# Fitting a minibinder to a thioesterase-like domain

The target, a fluoroacetyl-CoA-specific thioesterase-like domain-containing protein from Eubacteriales, poses a problem of mixed chemistry. Greasy helical surfaces lie beside charged side chains and the exposed backbone of a strand. A binder has to cover the nonpolar parts while finding partners for the polar groups it cuts off from water.

The target sequence: MEPGMTHTMSMTVEPQMTASSMKSGALAVFATPIMIAMMENVCMECVAPSLPEGQSTVGTLVNVTHEAPTPVGAEVRFSCTLREVDRRRLVFDVVAEDGMGVIGRGIHERFIVDSEKFEQKCRERGM

The starting binder, a helical protein of 70 residues: SNASSVSLAFVKNLFLSFYYRIEMRGGDKDFARSVVGSLEAYKAVFGAKSEENREAFEEDIEIIKRRYLS

The predicted pose of the binder on its target:
Amino acid sequence: MEPGMTHTMSMTVEPQMTASSMKSGALAVFATPIMIAMMENVCMECVAPSLPEGQSTVGTLVNVTHEAPTPVGAEVRFSCTLREVDRRRLVFDVVAEDGMGVIGRGIHERFIVDSEKFEQKCRERGM
Amino acid sequence: SNASSVSLAFVKNLFLSFYYRIEMRGGDKDFARSVVGSLEAYKAVFGAKSEENREAFEEDIEIIKRRYLS
Repeated sequence: MEPGMTHTMSMTVEPQMTASSMKSGALAVFATPIMIAMMENVCMECVAPSLPEGQSTVGTLVNVTHEAPTPVGAEVRFSCTLREVDRRRLVFDVVAEDGMGVIGRGIHERFIVDSEKFEQKCRERGM
Repeated sequence: SNASSVSLAFVKNLFLSFYYRIEMRGGDKDFARSVVGSLEAYKAVFGAKSEENREAFEEDIEIIKRRYLS
């Protein structure tokens, strides 16, 4: 795992992915929460193959802008670049683009965890 | 990308990421409520065509409610 690694994912905007359908806005355009989720997903997928078995990452920071609207039926591409590896802390540049250009960008941070141990901690209190 | 298999792995990872964020905020109930709202919205979108994803979101929502909002 080295700085400079990249990954890309795509999706087509479906009616249920709009701000109005998600009650996150009044407009029938691609919802910011979905853009953010896919930005996290592309970063997770970027580094997953480089992790030892039993490790994964958790998202710790999302600092992005949603800069342009995208209609239902358009394709959105999500790209990341691993900018920094600092022990278990990972820093990514993230970009989302449609056919008209960049629709969102910013920084995402993830933290490497032991998946099984971390899941156990999630379940111990009240399970 | 392979949306179906990646989508379930992402759904599980998204829960762990939200759990981590709630814990970093000291188990704040208002933040935990906002996480439930987000997971409900994500269930409606990412669970629409995948029973497996929908069930995973439902389980995740119940865990958060029980742990932080009971």

All structures and binding outcomes here are computed estimates, and none has been measured. Each mutant is made from the working design, the best binder so far, and compared with it.

## 1. Asn13→His

What does Asn13→His do to the interaction? Asn13, in binder helix 1, rests against target Met44 and hydrogen-bonds to Arg110 and the Thr57 backbone.

The predicted interaction loosens greatly, and the edit is dropped. The mutant cannot be placed reliably on the target, so its contacts are unknown. The bulkier ring may fail to reproduce the amide's hydrogen bonds.

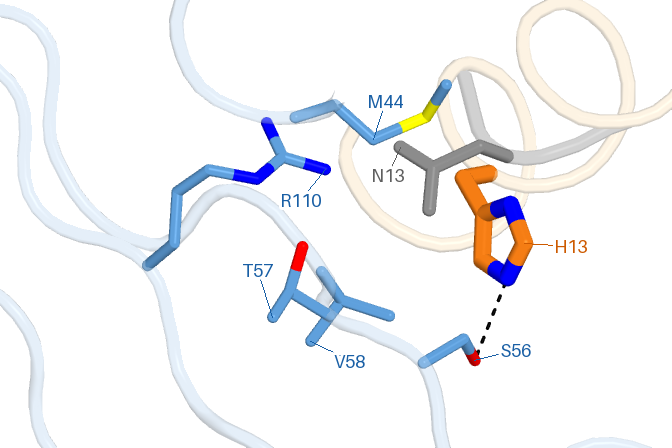
Asn13→His, with the old side chain gray, the new one orange, and target Met44, Thr57 and Arg110 among the residues in blue. Here and below, any dashes link polar atoms that lie close in one sampled model; the text follows the consensus of the predictions, so the two can differ.

## 2. Ser38→Asp

Does Ser38→Asp change the binder's hold? Ser38, in binder helix 2, has no lasting contact with the target.

Yes, predicted binding strengthens, and Asp38 joins the working design. It also lacks a steady partner, so local contacts don't explain the gain. Elsewhere, binder Phe15 packs against target Arg123 and binder Asp60 forms a salt bridge with it, while binder Arg67 leaves target Cys122.

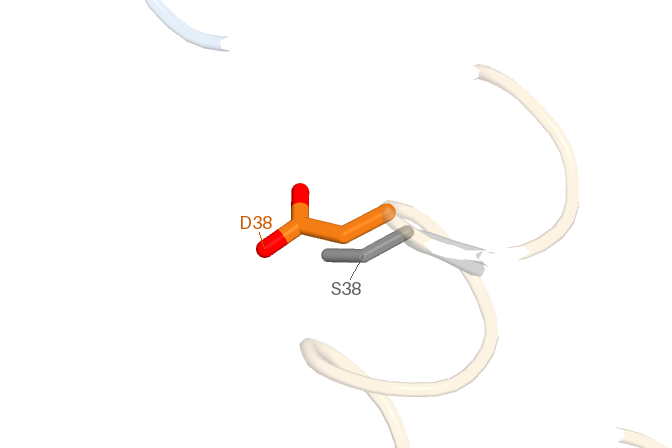
Ser38→Asp, with no target residue near enough to draw.

## 3. Arg67→Glu

How does Arg67→Glu affect affinity? Arg67, in binder helix 3, lies against target Arg125, another positive charge.

Predicted affinity decreases, so arginine stays. Glu67 forms a salt bridge with target Arg125 and a hydrogen bond to the Gly126 backbone, and binder Glu23 also pairs with Arg125. However, binder Phe15 and Asp60 lose target Arg123, which may outweigh the better charge match.

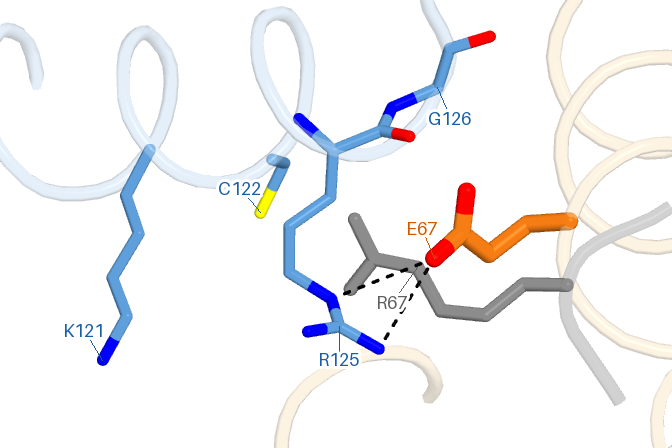
Arg67→Glu beside target Cys122, Arg125 and Gly126.

## 4. Arg21→Tyr

What would you expect from Arg21→Tyr? Arg21, in binder helix 1, makes a salt bridge with target Glu40 and sits against Gly59, hydrogen-bonding to its backbone.

Expect much weaker binding, so the edit is set aside. Tyrosine hydrogen-bonds to the backbone of target Gly59 and Thr60 but offers Glu40 no countercharge, and binder Asn13 loses its bond to target Arg110. Those polar losses are the likely cause.

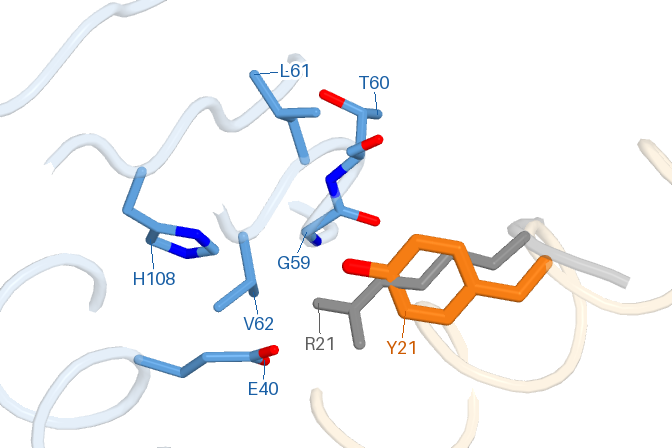
Arg21→Tyr near target Glu40, Gly59 and Thr60.

## 5. Phe10→Met

What does Phe10→Met do to binding? This ring in binder helix 1 lies across target Ala37, Glu40, Asn41 and Met44.

It impairs modelled binding, and phenylalanine remains. Methionine keeps only target Ala37 and Asn41, while binder Phe15 slips off target Arg123. A slim, flexible chain probably covers this helical face less well than a broad ring.

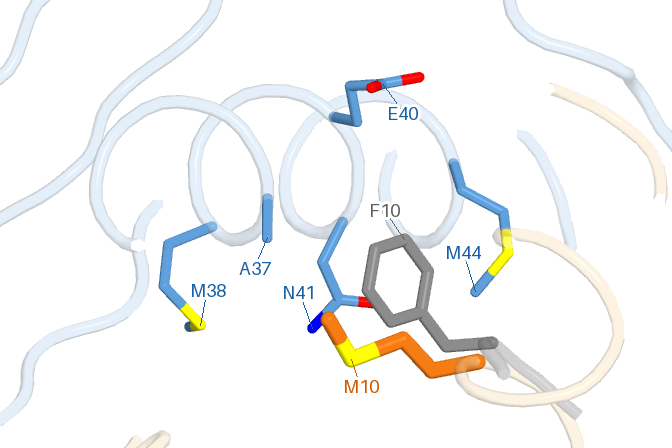
Phe10→Met with target Ala37, Glu40, Asn41 and Met44.

## 6. Lys12→Ile

Could Lys12→Ile alter the interaction? Lys12, in binder helix 1, only grazes target Arg123.

Yes, the edit is predicted to weaken it and is not kept. Isoleucine just brushes target Glu119, and binder Phe10 loses target Ala37. These small shifts offer no clear explanation.

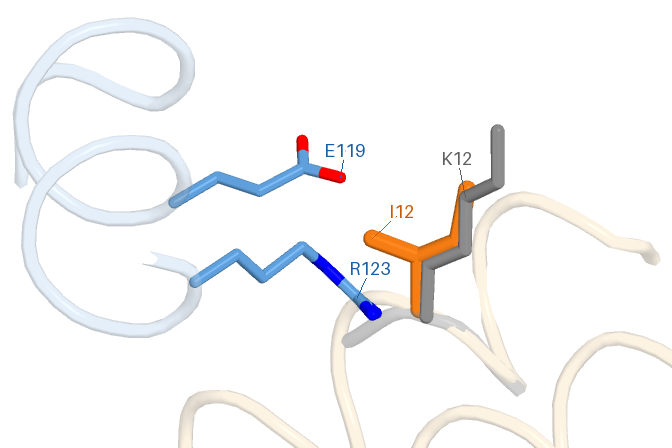
Lys12→Ile near target Glu119 and Arg123.

## 7. Tyr19→Leu

What happens to the interaction with Tyr19→Leu? Tyr19, in binder helix 1, leans on target Phe118 and Cys122.

The computed interaction tightens, and Leu19 enters the working design. Leucine touches only Cys122, but binder Arg67 regains its hydrogen bond to that residue's backbone and meets target Gly126. The smaller side chain may let its neighbours settle against this target helix.

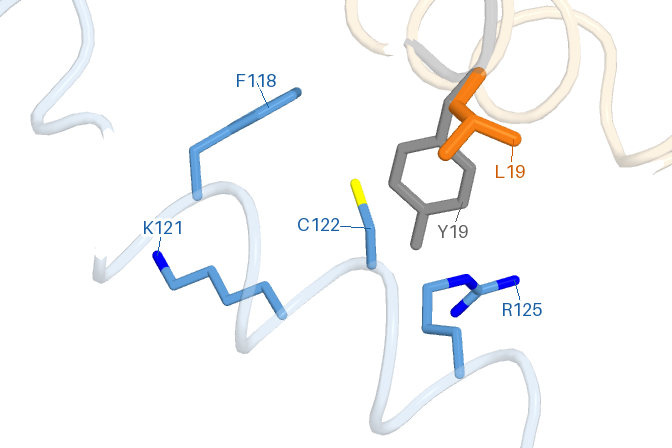
Tyr19→Leu beside target Phe118, Cys122 and Arg125.

## 8. Leu16→Met

Does Leu16→Met change how firmly the binder holds on? Leu16, in binder helix 1, nestles against target Phe118 and Glu119.

No, predicted binding stays roughly where it was, and leucine is retained. Methionine keeps both partners and adds target Cys122. Either hydrophobic chain seems to fill the space adequately, so the extra reach brings no evident benefit.

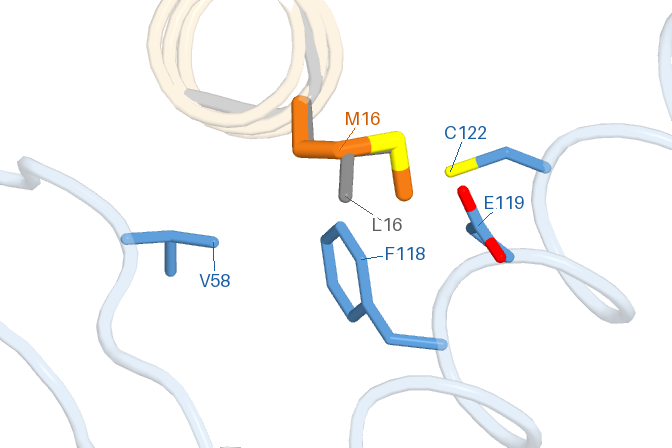
Leu16→Met with target Phe118, Glu119 and Cys122.

## 9. Leu16→Gly

What is the effect of Leu16→Gly on affinity? This removes the binder side chain that meets target Phe118 and Glu119.

Computed affinity falls, so leucine stays. Glycine makes only glancing contact with target Val58 and Phe118. It probably leaves a gap that leucine and methionine fill, and its flexibility may also unsettle the helix.

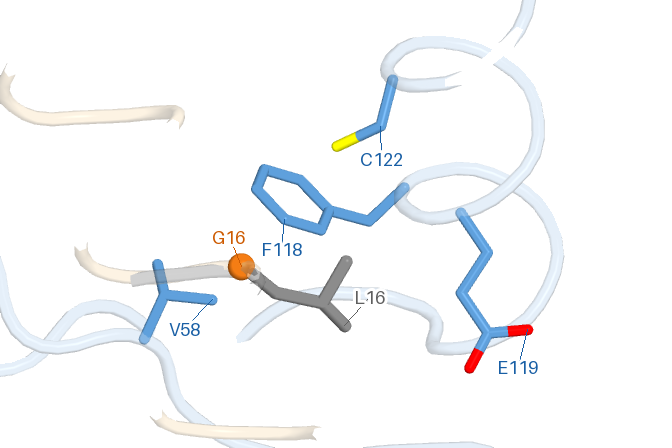
Leu16→Gly near target Val58, Phe118 and Glu119.

## 10. Asp38→Ala

What should we expect from Asp38→Ala? In the working design, binder Asp38 now lightly brushes target Pro33.

Expect far weaker binding, so aspartate is kept. Alanine makes no persistent target contact. Aspartate outperforms both serine and alanine, which suggests that its charge matters, but the contacts don't account for so large an effect.

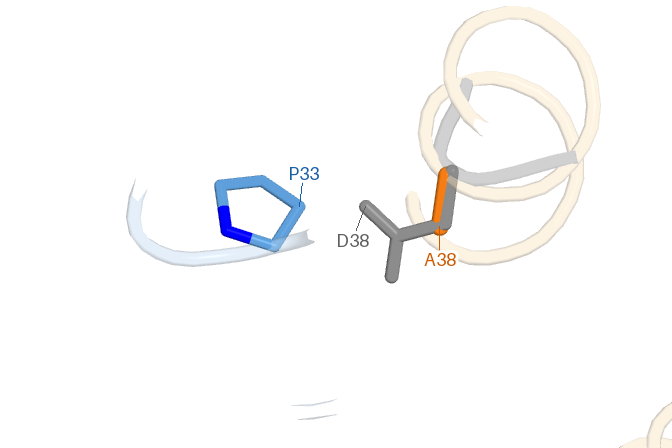
Asp38→Ala beside target Pro33.

## 11. Val45→Leu

How does binding respond to Val45→Leu? Val45, in binder helix 2, sits among target Gln16, Met17, Met22 and Ile34.

Predicted binding is severely impaired, and valine stays. Leucine loses target Met22, binder Phe46 comes off target Ile34 and Ala37, and binder Tyr20 comes off target Phe118. The longer chain may fit poorly enough to displace other parts of the interface.

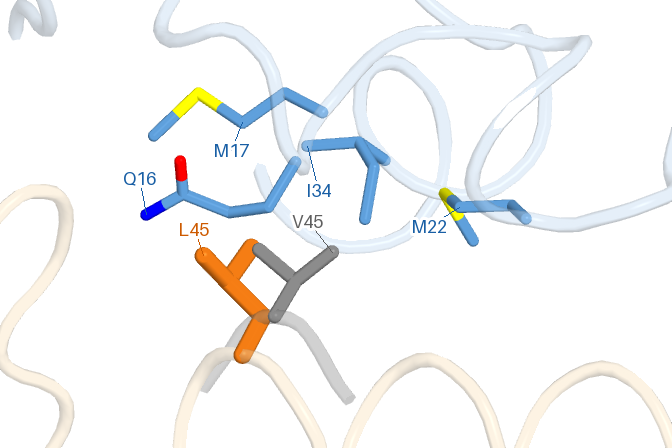
Val45→Leu among target Gln16, Met17, Met22 and Ile34.

## 12. Arg21→Gln

Could Arg21→Gln shift the strength of the interaction? Binder Arg21 pairs with target Glu40, hydrogen-bonds to the Gly59 backbone and lies along Gly59 and Thr60.

Yes, the modelled interaction weakens sharply, and the edit is discarded. Glutamine scarcely reaches Gly59. Binder Asn13 trades its bond to target Thr57 for one to Ser56, and binder Phe46 loses target Ile34. Together with the tyrosine mutant, this suggests the position needs arginine's charge and reach.

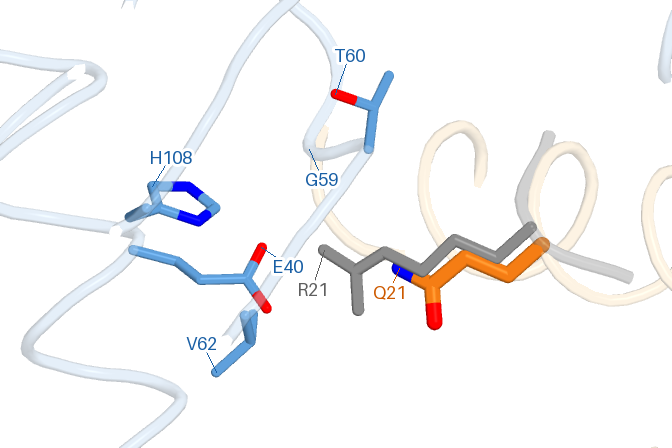
Arg21→Gln near target Glu40, Gly59 and Thr60.

## 13. Arg67→Thr

What does Arg67→Thr do to the interaction? Binder Arg67 currently hydrogen-bonds to the backbone of target Cys122 and touches Gly126.

The predicted interaction loosens, so arginine remains. Threonine rests on target Arg125 without that hydrogen bond, and binder Ala41 loses target Met22. New contacts elsewhere, including those of binder Ser4 and Lys49 with target Glu14, apparently fail to compensate.

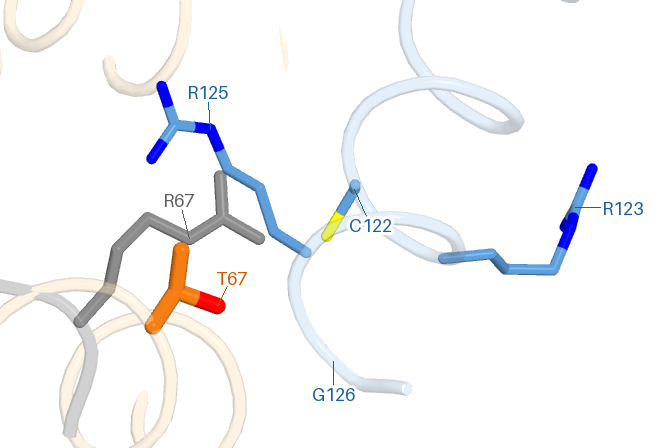
Arg67→Thr with target Cys122, Arg125 and Gly126.

## 14. Tyr20→Met

Does Tyr20→Met alter the binder's grip? Tyr20, in binder helix 1, contacts target Thr60 and Phe118.

No, computed binding is about the same, and tyrosine is kept. Methionine holds on to Phe118 while binder Met24 takes over target Thr60, which may offset the loss of the ring.

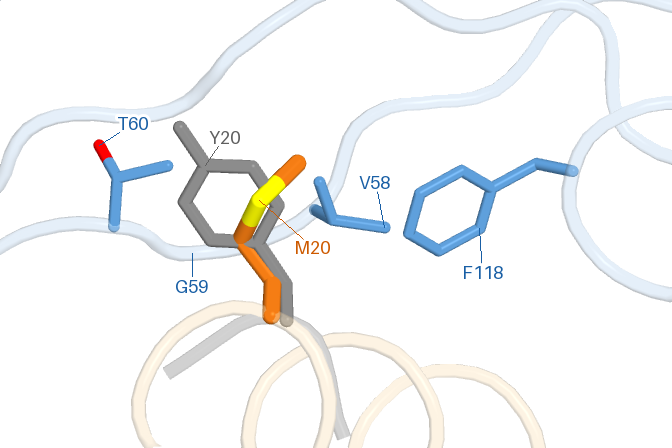
Tyr20→Met beside target Val58, Thr60 and Phe118.

## 15. Arg67→Ile

Where does Arg67→Ile leave affinity? A nonpolar chain replaces the binder arginine that touches target Gly126 and bonds to the Cys122 backbone.

Predicted affinity drops, and the edit is left out. Isoleucine packs against target Arg123 and Gly126, and contacts shift elsewhere. Like glutamate and threonine, it makes no bond to Cys122, so a long hydrogen-bond donor may suit this helix end best.

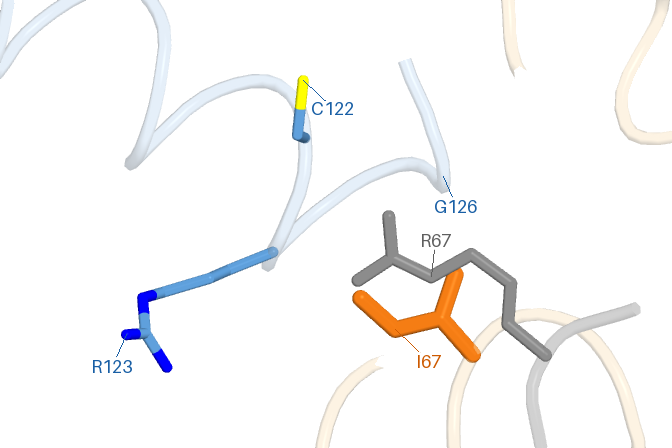
Arg67→Ile near target Cys122, Arg123 and Gly126.

## 16. Tyr42→Ile

What would you expect of Tyr42→Ile? Tyr42, in binder helix 2, covers target Pro33, Ile34 and Ala37 and hydrogen-bonds to the Pro33 backbone.

Expect stronger binding, so Ile42 is carried forward. It keeps Ile34 and Ala37 but gives up the hydrogen bond. Binder Asp38 now settles against target Pro33, while binder Phe46 loses target Ala37. A compact hydrophobic chain may suit this nonpolar patch while making room for Asp38.

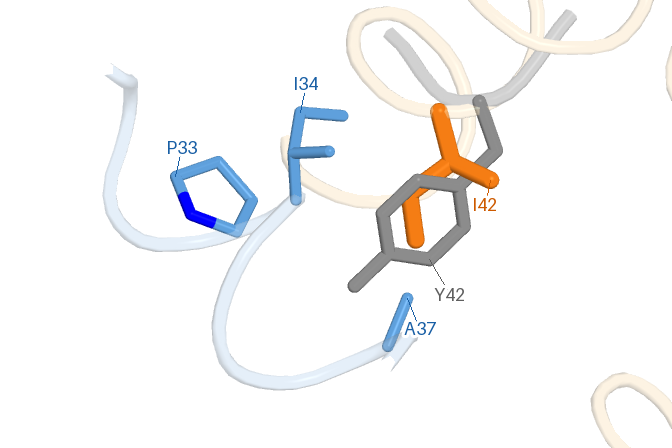
Tyr42→Ile with target Pro33, Ile34 and Ala37.

## What this target wants

The best design combines Ser38→Asp, Tyr19→Leu and Tyr42→Ile, and is predicted to bind far better than the starting binder, with a confidently modelled interface.

Its sequence: SNASSVSLAFVKNLFLSFLYRIEMRGGDKDFARSVVGDLEAIKAVFGAKSEENREAFEEDIEIIKRRYLS

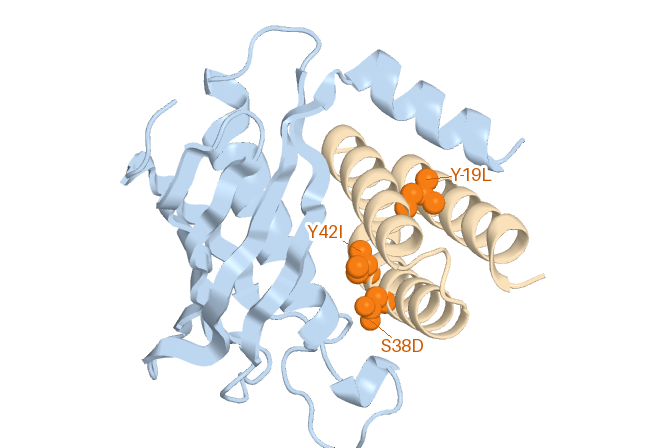
The final complex, with the target pale blue, the binder pale orange and the changed side chains as orange spheres.

The predictions favor specific polar anchors on the binder: Asn13 for target Thr57 and Arg110, Arg21 for target Glu40 and Gly59, and Arg67 for the target's Cys122 backbone. They also favor aspartate at binder position 38, for reasons that remain unclear.

Around these anchors, they favor hydrophobic side chains of the appropriate shape. On the binder, that means a broad ring at 10, leucine or methionine at 16, tyrosine or methionine at 20, and the compact Leu19, Ile42 and Val45.

They argue against replacing the anchors or Lys12, stripping the side chain from 16, or lengthening Val45 to leucine. A new salt bridge or an extra contact does not ensure better predicted binding, so each edit is best judged across the whole interface.